Editing a minibinder against a DUF3291 protein

The target was a DUF3291 domain-containing protein from Pseudonocardiaceae.

Target sequence: MHTNPARAAASLSSRVWFPWQPGPEAATDGAVVVSLTDFTMHSLRSLPGIARTGWRLGLGWYAVPGAVGVHLWTDPLRRKVGSLSVWTDVRAMRRWVGLPLHVATMRRYRTSGSVRSTTWQAERFDQEAALAEATRILDGGQRGR

Starting binder: MFDFDLTFESLDDLFEEFFAENPGMSPDDRVIFRRLLEPFSREFEENGELSPESRELMREIFEAFREEFREDR

Computed backbone of the complex, before any changes:
Amino acid sequence: MHTNPARAAASLSSRVWFPWQPGPEAATDGAVVVSLTDFTMHSLRSLPGIARTGWRLGLGWYAVPGAVGVHLWTDPLRRKVGSLSVWTDVRAMRRWVGLPLHVATMRRYRTSGSVRSTTWQAERFDQEAALAEATRILDGGQRGR
Amino acid sequence: MFDFDLTFESLDDLFEEFFAENPGMSPDDRVIFRRLLEPFSREFEENGELSPESRELMREIFEAFREEFREDR
């Protein structure tokens, strides 16, 4: 007997992960801080602009101090977009959040939806483990409906 | 696409038709577009059709993209 709901769910999953965008610390094998953002849009009309903005920010990820990398993601059937970012430490993450470009982005979309953020630490960077935890958190919120 | 009733044999054909109608979309914009619509492509490939809810959501996304890349000035 095997549990195949994850494979079946993956084949029918509406969530799409964009390719990993490595940062300057991509080769880290030490402790990391992982940040999951989940933005629920009031309307899909915001999706192209948010996705373009996120994509453009991701193209610059290679130069973000303290960044290990990022996955952008979307779930259009549930009107969601977000990111899974990995950092060498919480200070690096907070610095990024406070940059003028990021602040301006948050202001632009402030009234277009609502954001939930979850942050955790891991003793070692493991991209697959970070994705699995993010999926568990996002699926858990989905079940709460 | 101004047609309120979307009829298509393949989502790839529909996407290419949309790109031709919106030449302001860069190659990166097309990658983003395809990524955002992957769940609908998968549903169509697996079921041979889109549910009414998926068709409406896809229509909303197409219109949102059309507005985002609008070139009238």

All structures and binding outcomes here were computed, not measured.

The first candidate put Arg35Trp into the starting binder, which served as the initial reference. Predicted call: no effect on binding. From the binder's second helix, arginine already lay against the target's Phe18 and Pro19. Tryptophan kept both and reached target Val16, but the added contact brought no benefit, and the edit was dropped.

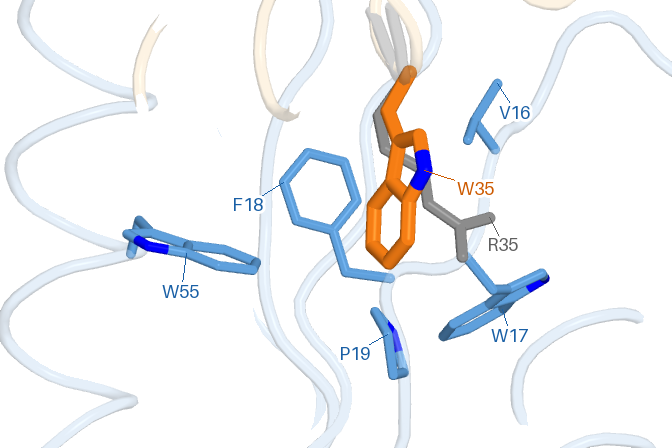
Arg35Trp, with the old side chain in gray, the new one in orange, and target Val16, Trp17, Phe18, Pro19 and Trp55 in blue. The close-ups each come from a single predicted structure, whose polar contacts are dashed; the text follows the consensus of the predictions, so the two can differ.

For Leu57Ala, in the third helix, the predicted binding outlook was positive, and this candidate became the reference. Leucine had rested against the target's Leu44 and Leu77, which alanine only grazed, and binder Glu68 lost its packing against target Arg52. Those losses did not explain the gain, though less bulk may have let the helix settle more comfortably.

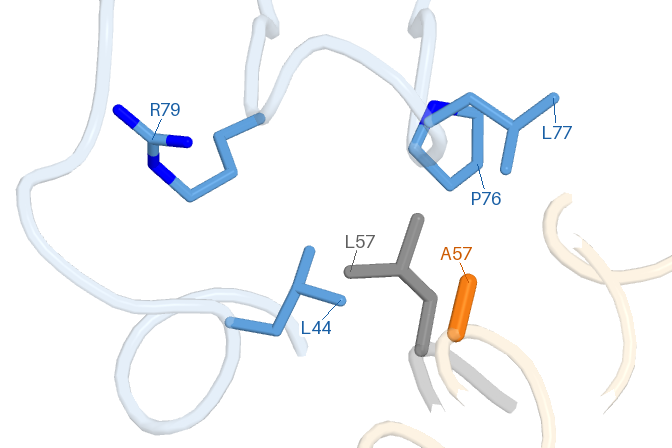
Leu57Ala beside target Leu44, Pro76, Leu77 and Arg79.

The complex with the Arg35Met variant was predicted to be about as tight as the reference. Methionine retained the target's Phe18 and Pro19, while binder Glu38 slipped off target Val16. This suggested that position 35 offered nonpolar surface and did not need its charge.

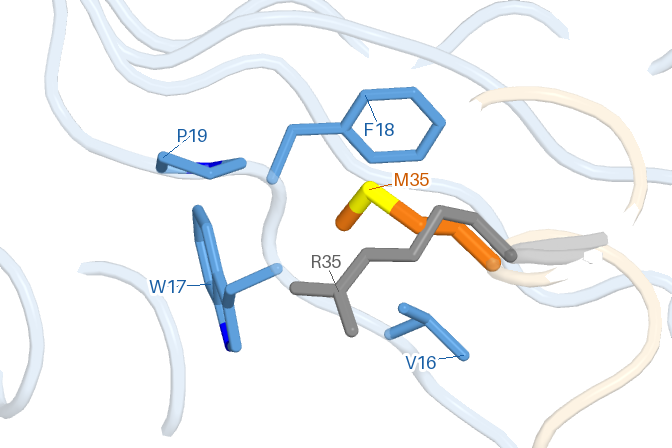
Arg35Met with target Val16, Trp17, Phe18 and Pro19.

Next came Glu60Ser, in the third helix. Predicted call: binding unchanged. Serine still met the target's Leu44, so the length and charge of glutamate seemed dispensable for that contact.

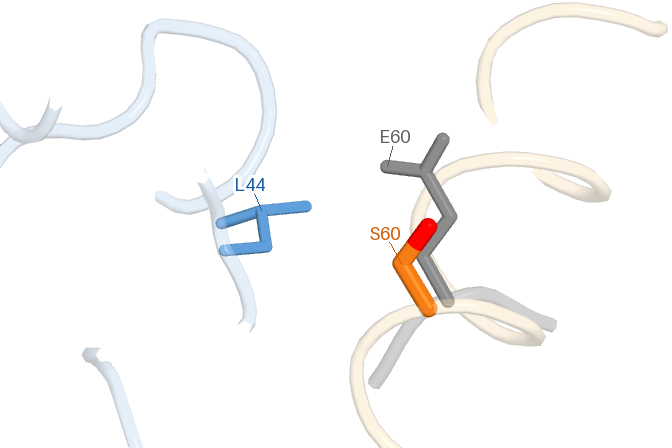
Glu60Ser next to target Leu44.

The computed binding outlook for Glu68Gln was neutral. Farther along the third helix, glutamate had touched the target's Pro48 and formed a salt bridge with its Arg52. Uncharged glutamine only skimmed that area, so this bridge apparently contributed little.

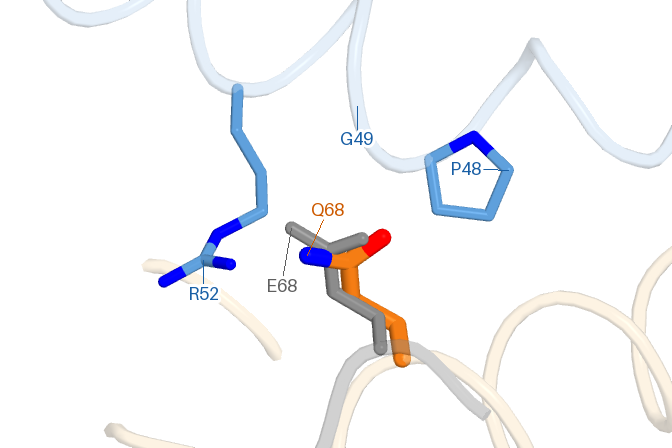
Glu68Gln with target Pro48, Gly49 and Arg52.

The Arg73Glu variant was modelled as binding about as tightly as the reference. Neither side chain made a lasting target contact from the binder's terminal loop, which probably explained why the charge reversal was tolerated.

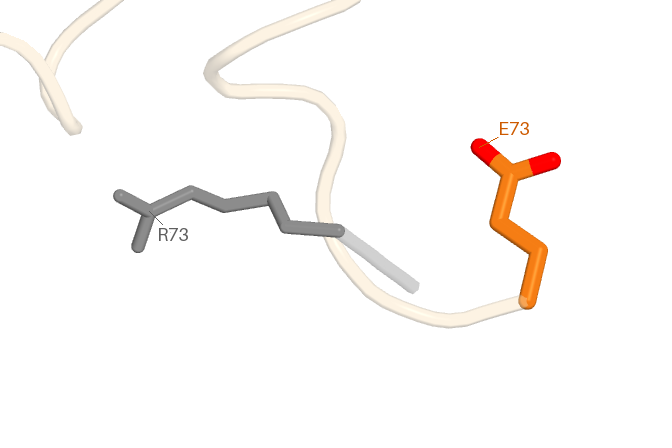
Arg73Glu, with the old binder overlaid on the new pose and no target residue near enough to draw.

The next candidate carried Asp29Gln, in the second helix. Predicted call: reduced binding. Aspartate's salt bridge with target Arg52 gave way to a glancing contact, and binder Ile32 also lost its hold on that arginine. Unlike the bridge from binder Glu68, this one appeared to matter, perhaps because it held the arginine in place for neighbouring packing.

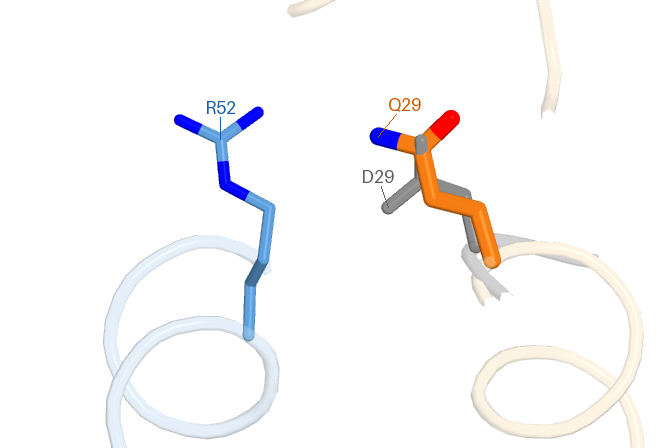
Asp29Gln beside target Arg52.

For Ile61Phe, the predicted binding outlook was strongly negative. From the third helix, isoleucine had fitted among the target's Leu44, Leu47 and Pro76. Of these, phenylalanine kept only Leu47 while picking up target Pro48, and binder Pro39 now reached target Pro76. Both side chains are hydrophobic, so the likely problem was fitting a large, flat ring into a space suited to a compact, branched group.

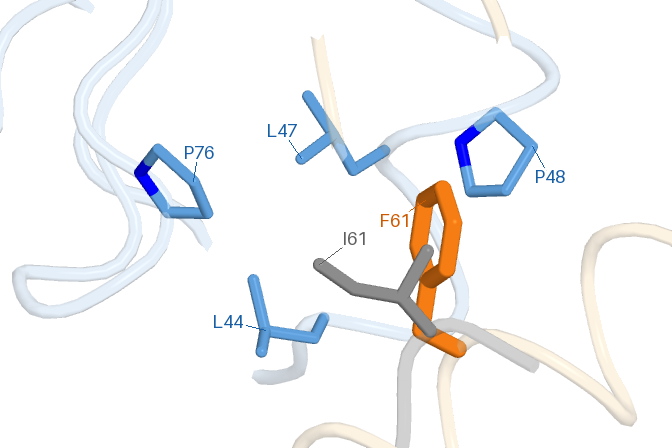
Ile61Phe among target Leu44, Leu47, Pro48 and Pro76.

The complex with the Ala64Glu variant was predicted to be less tight than the reference. This third-helix position still touched the target's Arg45 and Pro48, and binder Glu67 gained a salt bridge to that arginine. However, binder Ile61 lost target Leu47, and binder Glu68 lost target Pro48. The longer side chain may have wedged the surfaces apart.

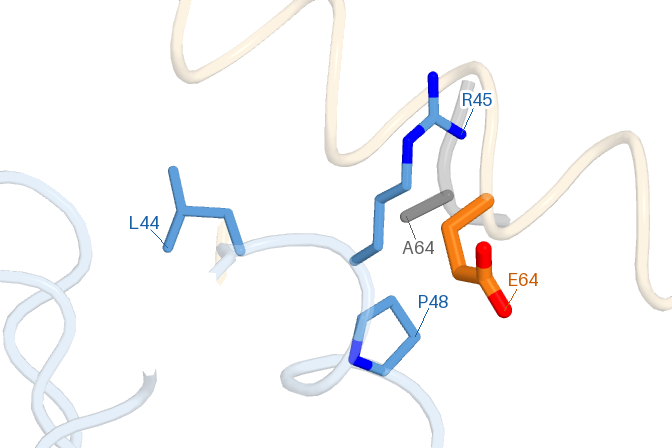
Ala64Glu with target Leu44, Arg45 and Pro48.

Ala64Ile followed at the same position. Predicted call: much weaker binding. Isoleucine added target Leu44 to alanine's contacts, and a salt bridge appeared between binder Glu46 and target Arg7. The gains could not account for the drop, but with glutamate also unfavourable here, a shortage of room seemed plausible.

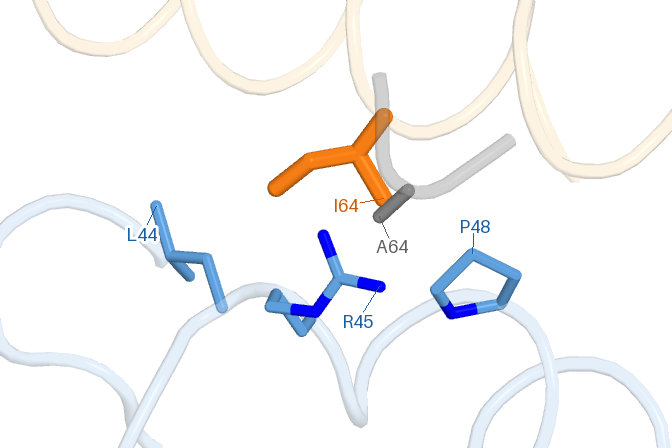
Ala64Ile with target Leu44, Arg45 and Pro48.

The modelled binding outlook for Glu60Lys was neutral. Lysine leaned on the target's Leu44, as glutamate and serine had. With negative, neutral and positive side chains faring alike, this position looked indifferent to charge.

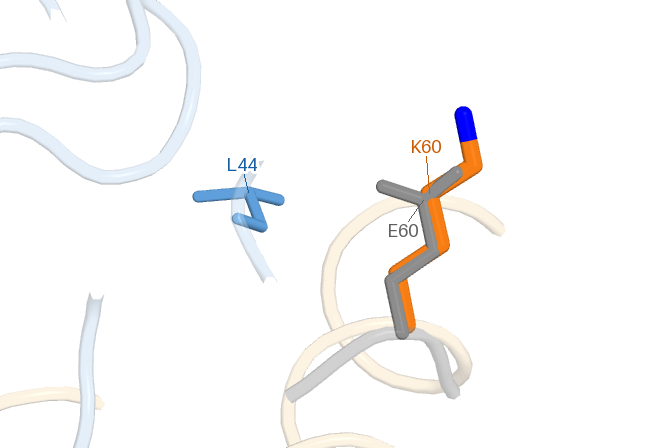
Glu60Lys next to target Leu44.

The Ile32Leu variant was predicted to bind about as tightly as the reference. In the second helix, leucine preserved isoleucine's contacts with the target's Arg52 and Trp55 and extended to its Phe18 and Ala51. Either hydrophobic shape seemed to serve.

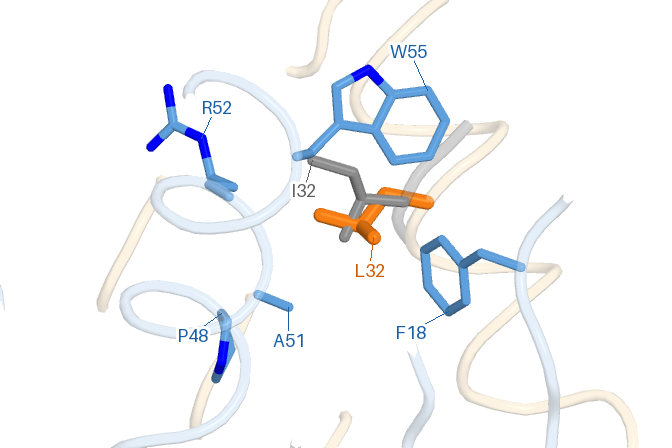
Ile32Leu among target Phe18, Pro48, Ala51, Arg52 and Trp55.

Then came Ile32Gln. Predicted call: reduced binding. Glutamine touched the target's Phe18 and Trp55 but left its Arg52, which also lost the salt bridge from binder Asp29. Binder Leu36 and Glu38 came away from target Thr74 and Val16, respectively. New packing of binder Phe65 against target Trp55, and of binder Glu68 against target Arg52, did not compensate. A polar amide probably suited this largely nonpolar patch poorly.

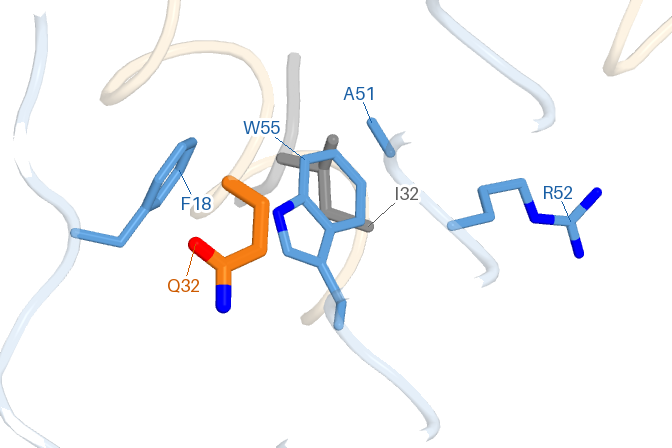
Ile32Gln among target Phe18, Ala51, Arg52 and Trp55.

For Val31Ile, one residue earlier in that helix, the computed binding outlook was neutral. Both side chains sat against the target's Trp55, and the extra carbon found no new partner. The reference still carried only Leu57Ala.

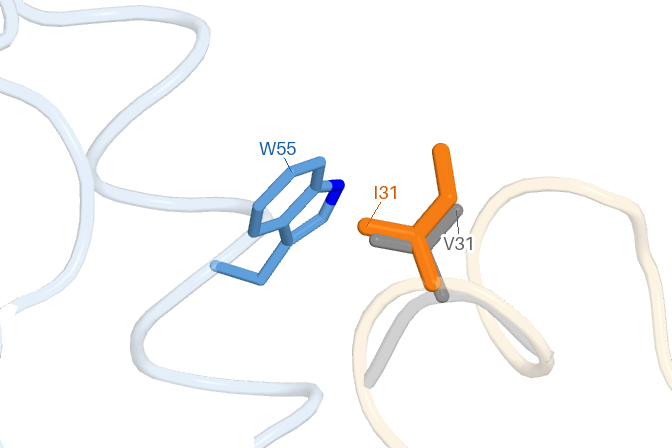
Val31Ile beside target Trp55.

The complex with the Ala64Gly variant was predicted to be tighter than the reference, and the edit was carried forward alongside Leu57Ala. Glycine only brushed the target's Arg45 and Pro48, where alanine had sat firmly, but contacts formed elsewhere. Binder Ile32 reached target Phe18, binder Pro39 reached target Pro76, and binder Glu60 hydrogen-bonded to the backbone of target Leu44. Glycine usually costs some helix stability, yet here it may have allowed a closer approach, consistent with the penalties for glutamate and isoleucine.

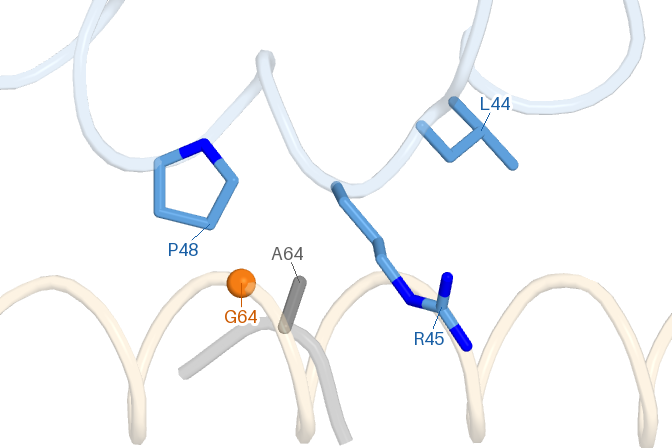
Ala64Gly with target Leu44, Arg45 and Pro48.

Pro39Tyr was tried on this new reference. Predicted call: no real change in binding. From the second helix, tyrosine kept the target's Ser14 but traded its Val16 and Pro76 for Leu77. Binder Glu53 also met that leucine, while binder Glu68 lost packing against target Arg52. The gains and losses may have cancelled.

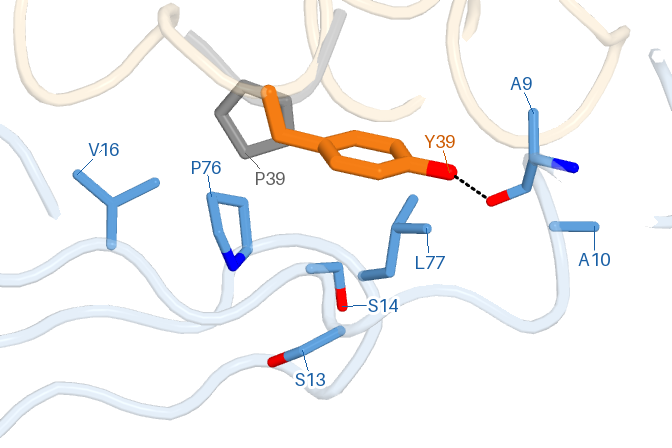
Pro39Tyr with nearby target residues, including Ser14, Val16, Pro76 and Leu77.

The predicted binding outlook for Met1Asn was neutral. Neither residue engaged the target consistently from the binder's opening loop, so there was presumably little to gain or lose.

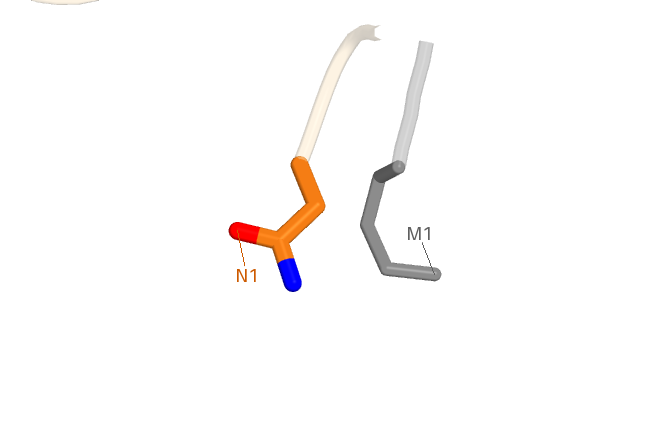
Met1Asn, with no target residue near enough to draw.

The Glu38Arg variant was modelled as binding about as tightly as the reference. Glutamate, in the second helix, had rested on the target's Val16, which arginine scarcely reached. That contact therefore seemed minor.

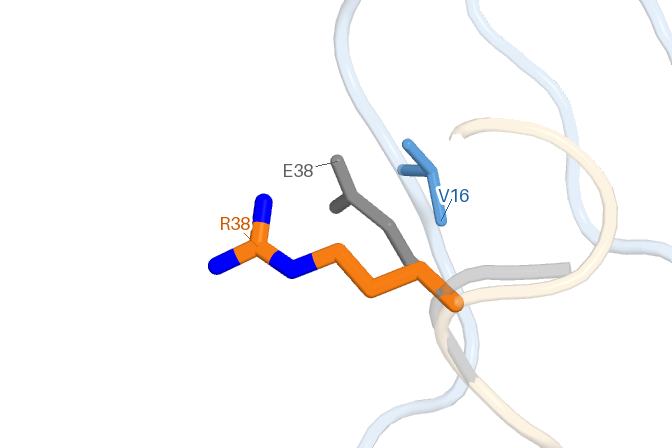
Glu38Arg beside target Val16.

The best design overall was Leu57Ala/Ala64Gly. It was predicted to bind far better than the starting binder, and its interface was modelled with confidence.

Final binder: MFDFDLTFESLDDLFEEFFAENPGMSPDDRVIFRRLLEPFSREFEENGELSPESREAMREIFEGFREEFREDR

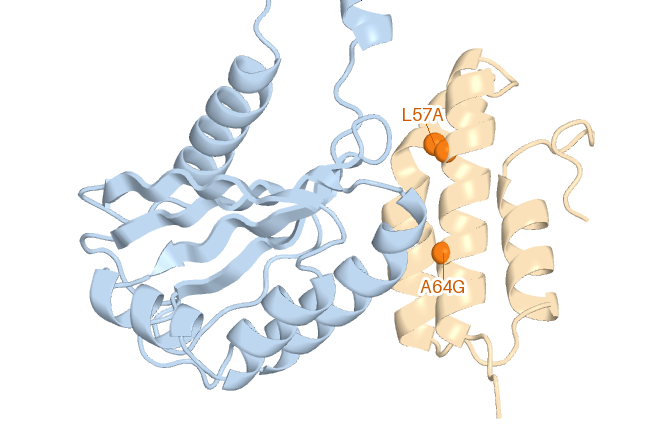
The final complex, with the target in pale blue, the binder in pale orange, and the changes Leu57Ala/Ala64Gly as orange spheres.

Taken together, the predictions favoured small residues where the binder's third helix met the target around Leu44, Arg45 and Pro48: alanine at binder position 57 and glycine at 64. Between them, binder Ile61 supplied a compact hydrophobic fit against target Leu44 and Leu47. On the second helix, they favoured the negative charge of Asp29 opposite target Arg52, and isoleucine or leucine at 32 against target Phe18, Arg52 and Trp55. Binder Leu36, Phe40, Arg42, Glu63, Phe65 and Phe69 also contacted the target in the final model, but were never edited, so their preferences remained untested.

Binder positions 31, 35, 38, 39, 60 and 68, along with both chain ends, tolerated the substitutions tried without a predicted gain. The changes to avoid, according to the predictions, were neutralising Asp29, putting a polar amide at 32 and, above all, placing an aromatic ring at 61 or a bulky side chain at 64.